The binder covered a mostly helical patch on a STAS domain protein from Roseimaritima. A serine, leucines, a threonine and a tryptophan formed the middle of this surface, with acidic residues along one side and an arginine and histidines along another.

Target sequence: MWELNQQGAVWILSGDQPINSESIAELDQQIQTCFAGAPPKLVLNLQQVPLLDSAGLEWLWDVRTRCEAMGGAFEIAGPTSLCREILQATRLTHHFVVFDDVVTAAGSFAQ

The starting design was a 92-residue helical minibinder: SISLKEALIEYVERLVEEYKATRSGEYKRAVADAFRLLVKILGDVSDNPKIKEILDKMGEIVKKLKKPGLSEEEIDKLIDELLELLKEIKKQ

All structures and changes in binding described here were computed, and none has been tested by experiment.

At the outset, the binder's first helix laid Leu4, Ala7, Leu8 and Tyr11 across the target's Ser54, Thr90, Arg91 and His95. Its second helix set Leu37, Ile41, Asp44 and Val45 against a stretch including target Leu57, Trp61 and Leu92, while binder Arg36 and Lys40 formed salt bridges to the acidic side, at Glu58 and Asp62. Each variant was made from, and compared with, the current lead, initially this design.

The first variant, Leu4Asp, was strongly disfavored by the calculation. The leucine had rested against target Arg91 and His95, and with a shorter, charged side chain there, the binder could not be placed reliably. The lost nonpolar contact may have gone uncompensated.

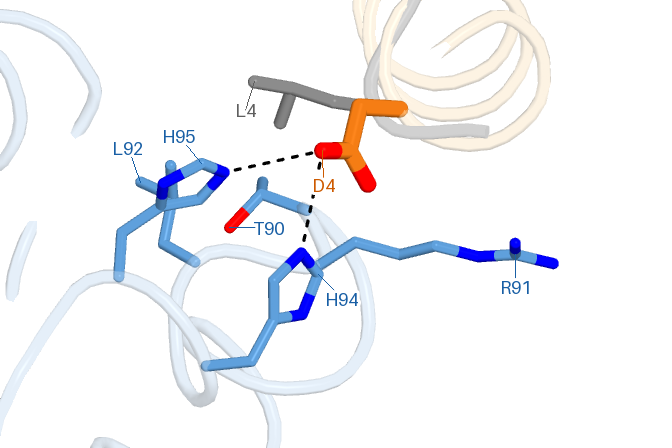
Leu4Asp near target Arg91, His94 and His95, with the old side chain gray, the new one orange and target residues blue. Dashes in these pictures mark polar contacts in a single prediction; the text counts only contacts that most of the models share.

Leu4Asp + Asp33His + Ile41Val + Lys90Arg was predicted to bind more tightly. Here Asp4 lay against target Arg91 and hydrogen-bonded to His94 and His95. Binder Asp33 had only grazed target Ser54 and Ala55, whereas His33 packed against both and hydrogen-bonded to Glu58, plausibly also relieving repulsion between acids. Val41 kept the isoleucine's contacts with target Trp61 and Leu92, and binder position 90 stayed out of the interface. Nearby, binder Tyr11 shifted its hydrogen bond to the backbone of target Ser54 and reached Leu57, and the backbone of binder Ala30 also bonded to Ser54. The effect of Asp4 evidently depended on its companions, although none could be credited individually. This variant became the current lead.

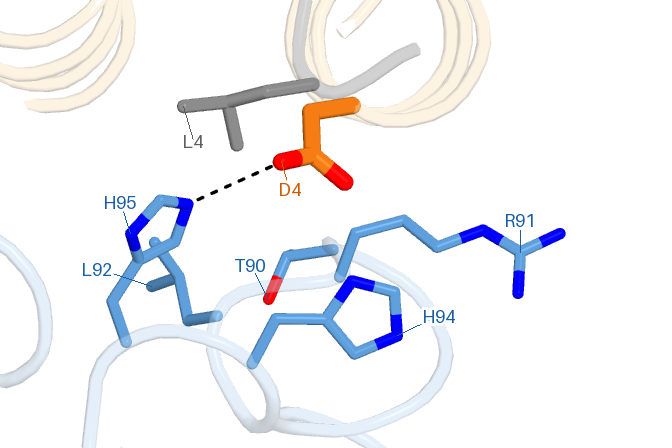
Leu4Asp in the combined variant, with target Thr90, Arg91, Leu92, His94 and His95.

Ala7Ile came out far behind in the prediction. The alanine had fitted against target Thr90 and Arg91, and the variant yielded no dependable model of the complex. A bulky, branched side chain probably lacked room where the helix approached so closely.

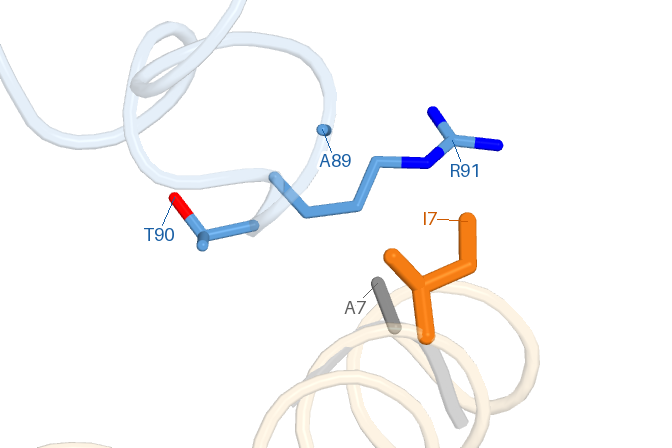
Ala7Ile beside target Ala89, Thr90 and Arg91.

With Ala30Arg + Ala34Lys + Arg36Phe + Val41Thr, predicted binding was much weaker, and the binder's position became uncertain. Two alanines near target Ser54 had become long cations, the arginine that paired with target Glu58 was gone, and a hydroxyl had been introduced beside target Trp61 and Leu92. Any of these could have contributed.

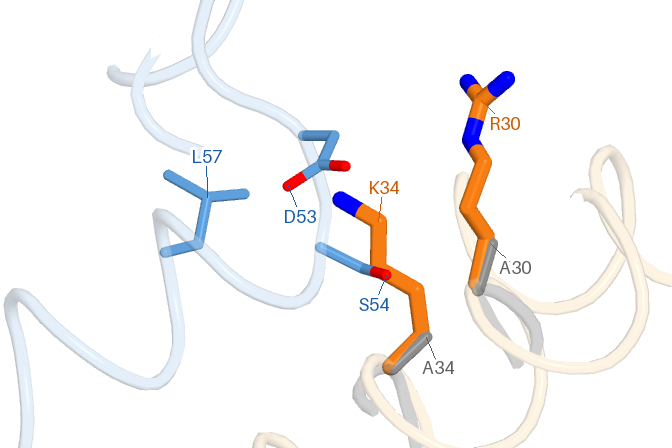
Ala30Arg and Ala34Lys, overlaid on the earlier design's pose, near target Asp53, Ser54 and Leu57.

Asp4Glu + Leu15Gln + Val41Glu + Asp44Asn was predicted to be very damaging. Glu4 gained a salt bridge to target Arg91 but lost the aspartate's hydrogen bonds to the histidines. Asn44 still touched target Trp61 without hydrogen-bonding to it, and Gln15, like the leucine, only brushed target Ser54. Glu41 bonded to target His95 but brought a charge against Trp61 and Leu92, where shedding water was probably costly. The new polar contacts apparently did not repay the combined losses.

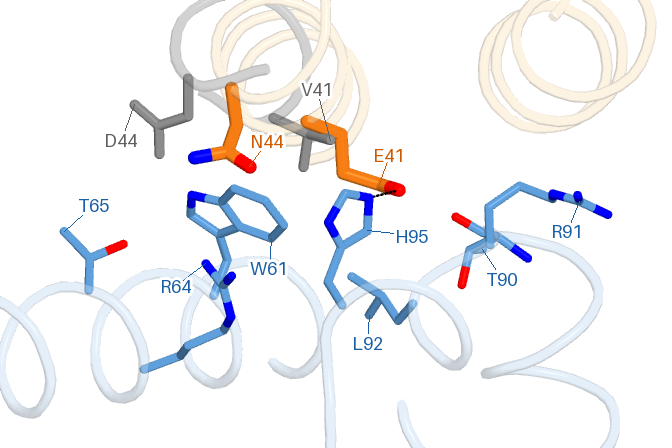
Val41Glu and Asp44Asn among target residues including Trp61, Leu92 and His95.

The calculation heavily disfavored Tyr11Lys, for which no well-defined complex emerged. The tyrosine had spanned target Ser54, Leu57 and Thr90 while hydrogen-bonding to the Ser54 backbone. A flexible, charged chain was presumably a poor substitute for that broad ring.

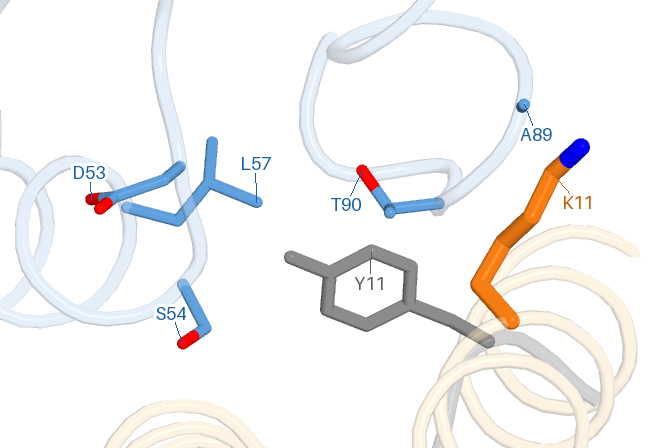
Tyr11Lys, superimposed on the earlier pose, with target Ser54, Leu57 and Thr90.

Tyr11Phe was predicted to bind far more weakly, again without a trustworthy placement. Because phenylalanine kept the ring and lacked only the hydroxyl, the result suggested that the hydrogen bond to target Ser54 mattered in addition to the packing.

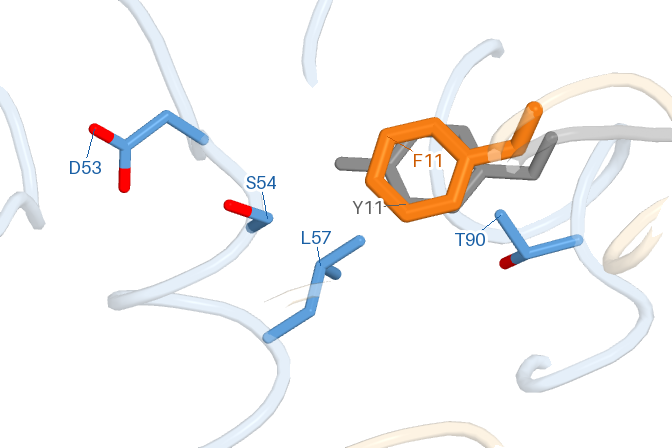
Tyr11Phe, set onto the earlier pose, near target Ser54, Leu57 and Thr90.

Asp4Glu + Leu8Val + Asp44Asn + Val45Gln fell far behind in the prediction, leaving the binding mode unresolved. Binder Leu8 and Val45 had made only glancing contact with target Thr90 and His95, respectively, whereas Asp4 and Asp44 had hydrogen-bonded to the target's histidines and Trp61. Both aspartates had also been replaced in an earlier losing variant, which cast suspicion on those mutations without isolating either.

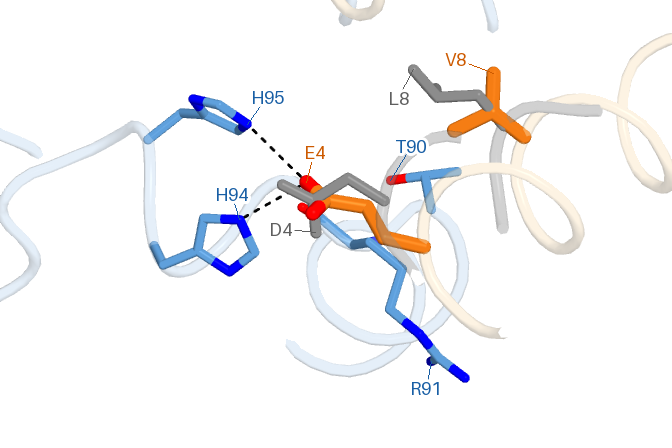
Asp4Glu and Leu8Val with target Thr90, Arg91, His94 and His95.

For Ala34Asn, predicted binding was much weaker and no reliable complex was obtained. The alanine had scarcely touched target Ser54, so lost contact explained little. More likely, a larger side chain crowded the approach to that serine, and asparagine is also less suited to a helix.

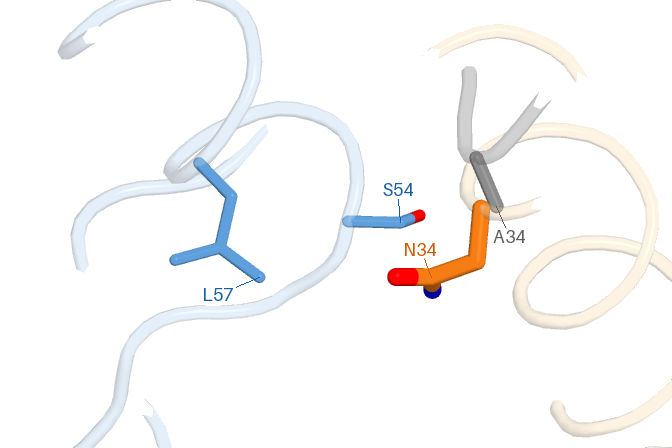
Ala34Asn next to target Ser54 and Leu57.

Lys52His was favored by the calculation and became the current lead. Neither residue at this position in the binder's third helix made steady contact with the target, so the contacts did not explain the gain.

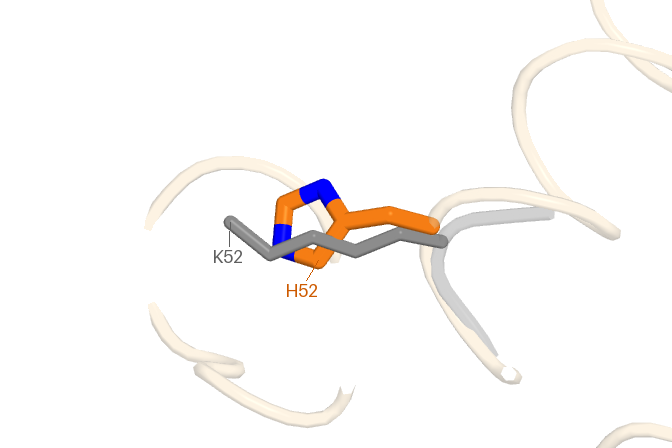
Lys52His, with no target residue near enough to be drawn.

Ala30Lys was predicted to be advantageous and was carried forward as well. The binder's hydrogen bond from this position to target Ser54 used the backbone and survived the mutation. The lysine formed no new steady contact, although attraction toward nearby target Asp53 may have helped. Unlike Ala30Arg, it was tested alone, so that earlier loss was no evidence against a positive charge here.

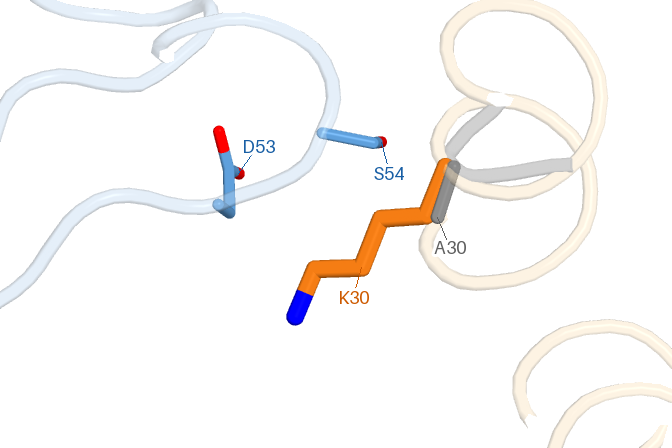
Ala30Lys near target Asp53 and Ser54.

Val45Thr was predicted to be tolerated, with essentially no change, and the lead kept its valine. The similarly shaped threonine turned light contact with target Trp61 and His95 into closer packing. This peripheral position seemed indifferent to a small polar group.

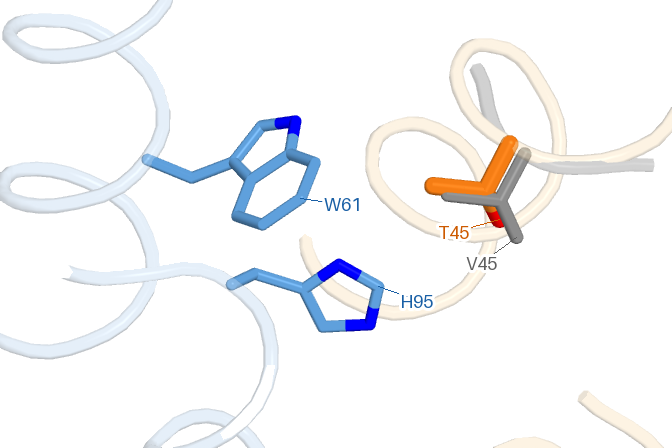
Val45Thr beside target Trp61 and His95.

Tyr11Trp was strongly disfavored by the calculation, and the binder had no convincing placement. The larger ring probably could not reproduce the tyrosine's fit against target Leu57 and Thr90 together with its bond to the Ser54 backbone. Like lysine and phenylalanine, tryptophan lacked the ring hydroxyl.

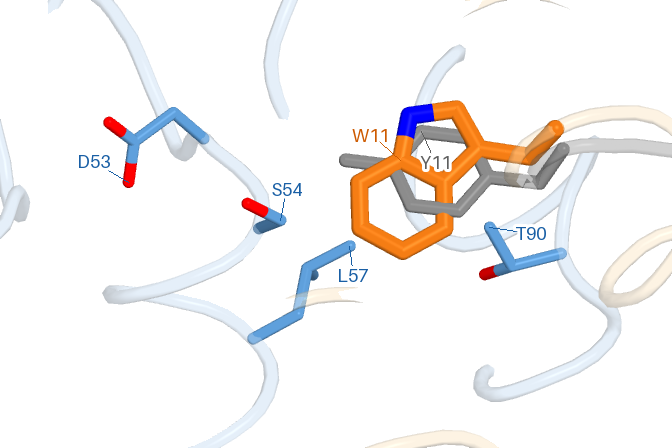
Tyr11Trp, overlaid on the earlier pose, with target Ser54, Leu57 and Thr90.

Ile2Thr came out level in the prediction and was not adopted. The isoleucine, in the binder's N-terminal loop, had just reached target Arg91, and the threonine made no lasting contact. Binder Asp4 also stopped packing against target His94, but neither loss appeared to matter.

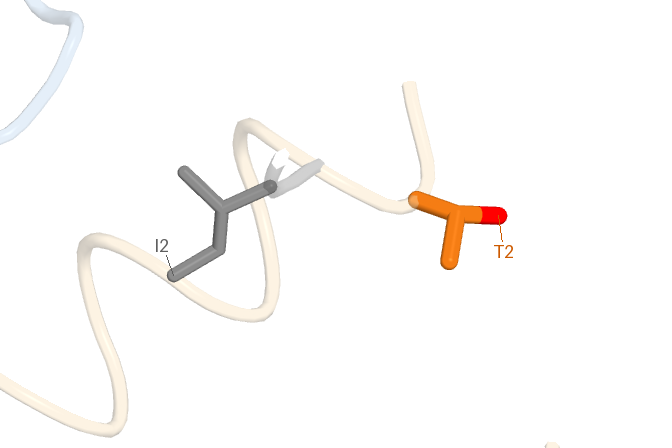
Ile2Thr, with the old binder laid onto the new pose and no target residue close enough to show.

Ser3Glu left predicted binding about the same, and the lead was unchanged. The glutamate packed against target Arg91, which the serine had hardly reached. Binder Asp4 gained a salt bridge to that arginine while losing its hydrogen bond and packing with target His94, so the changes may have canceled.

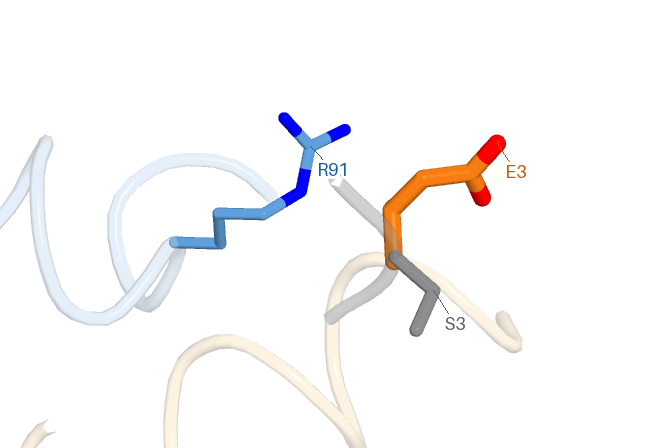
Ser3Glu beside target Arg91.

His33Leu was predicted to bind much more weakly. Leucine could not hydrogen-bond to target Glu58 and only skimmed Ser21, Ser54 and Ala55. Binder Tyr11 also lost its packing against target Ser54 and Leu57, and its hydrogen bond moved off the Ser54 backbone. A new bond from binder Arg29 to target Ser21 did not compensate. The histidine thus appeared to help seat both helices.

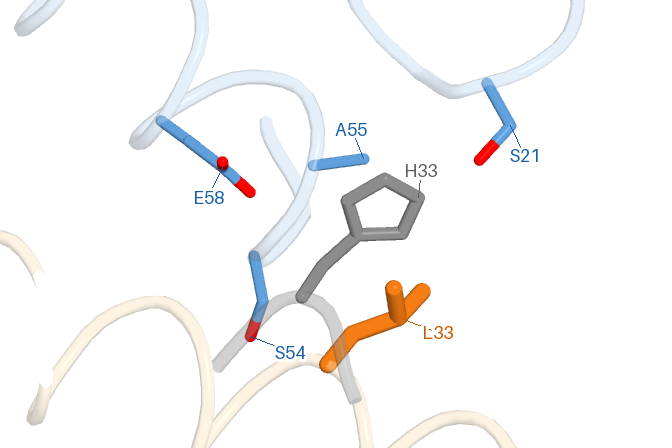
His33Leu with target Ser21, Ser54, Ala55 and Glu58.

Ala7Gly + Leu15Met + Ala34Leu + Val41Ile was predicted to be severely damaging. Gly7 gave up the alanine's snug contact with target Thr90 and Arg91, and Met15 lost the leucine's faint touch on Ser54. Leu34 packed against target Ser54 and Ile41 added contact with Leu92, but binder Tyr11 lost its backbone bond and packing at Ser54, and binder Leu37 lost Leu92. The larger residues may have displaced their neighbors, though no single cause was isolated.

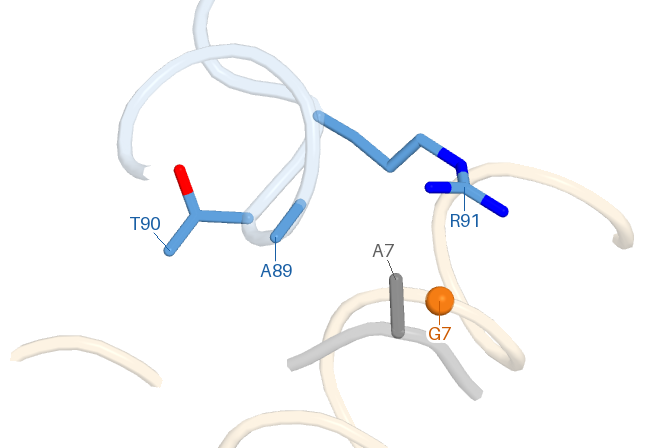
Ala7Gly near target Ala89, Thr90 and Arg91.

The best design therefore carried Leu4Asp + Ala30Lys + Asp33His + Ile41Val + Lys52His + Lys90Arg. It came out far ahead of the starting design in the prediction, with a confidently modeled interface.

Final sequence: SISDKEALIEYVERLVEEYKATRSGEYKRKVAHAFRLLVKVLGDVSDNPKIHEILDKMGEIVKKLKKPGLSEEEIDKLIDELLELLKEIRKQ

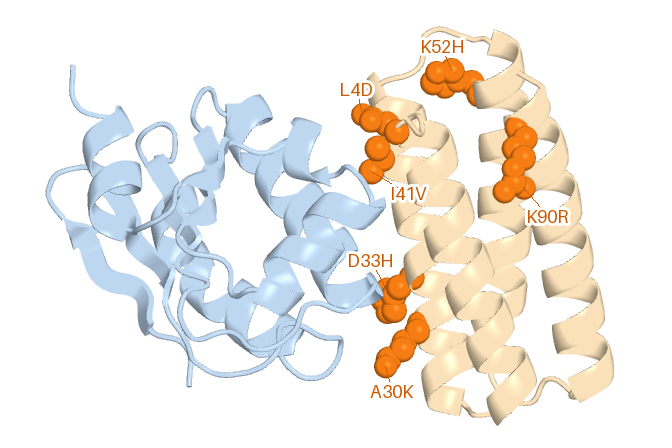
The final complex, with the target pale blue, the binder pale orange and side chains that differ from the start as orange spheres.

Against this target, the predictions favored a precise fit around Ser54: a tyrosine at binder position 11 bonding to its backbone, a histidine at 33 also reaching target Glu58, and alanine at 34. Alanine was likewise preferred at 7, against target Thr90 and Arg91, and lysine over alanine at 30. Aspartate at 4 suited target His94 and His95, but only alongside the accompanying mutations. The best models also retained binder Leu37 and Val41 against the target's nonpolar Leu57, Trp61 and Leu92, binder Arg36 and Lys40 opposite Glu58 and Asp62, and binder Asp44 bonded to Trp61, although these were never tested singly. Binder positions 2, 3 and 45 tolerated the polar residues tried. The calculations argued against added bulk at 7 or 34, any tested replacement of Tyr11, leucine at 33 and, less certainly, polar or charged side chains at 41.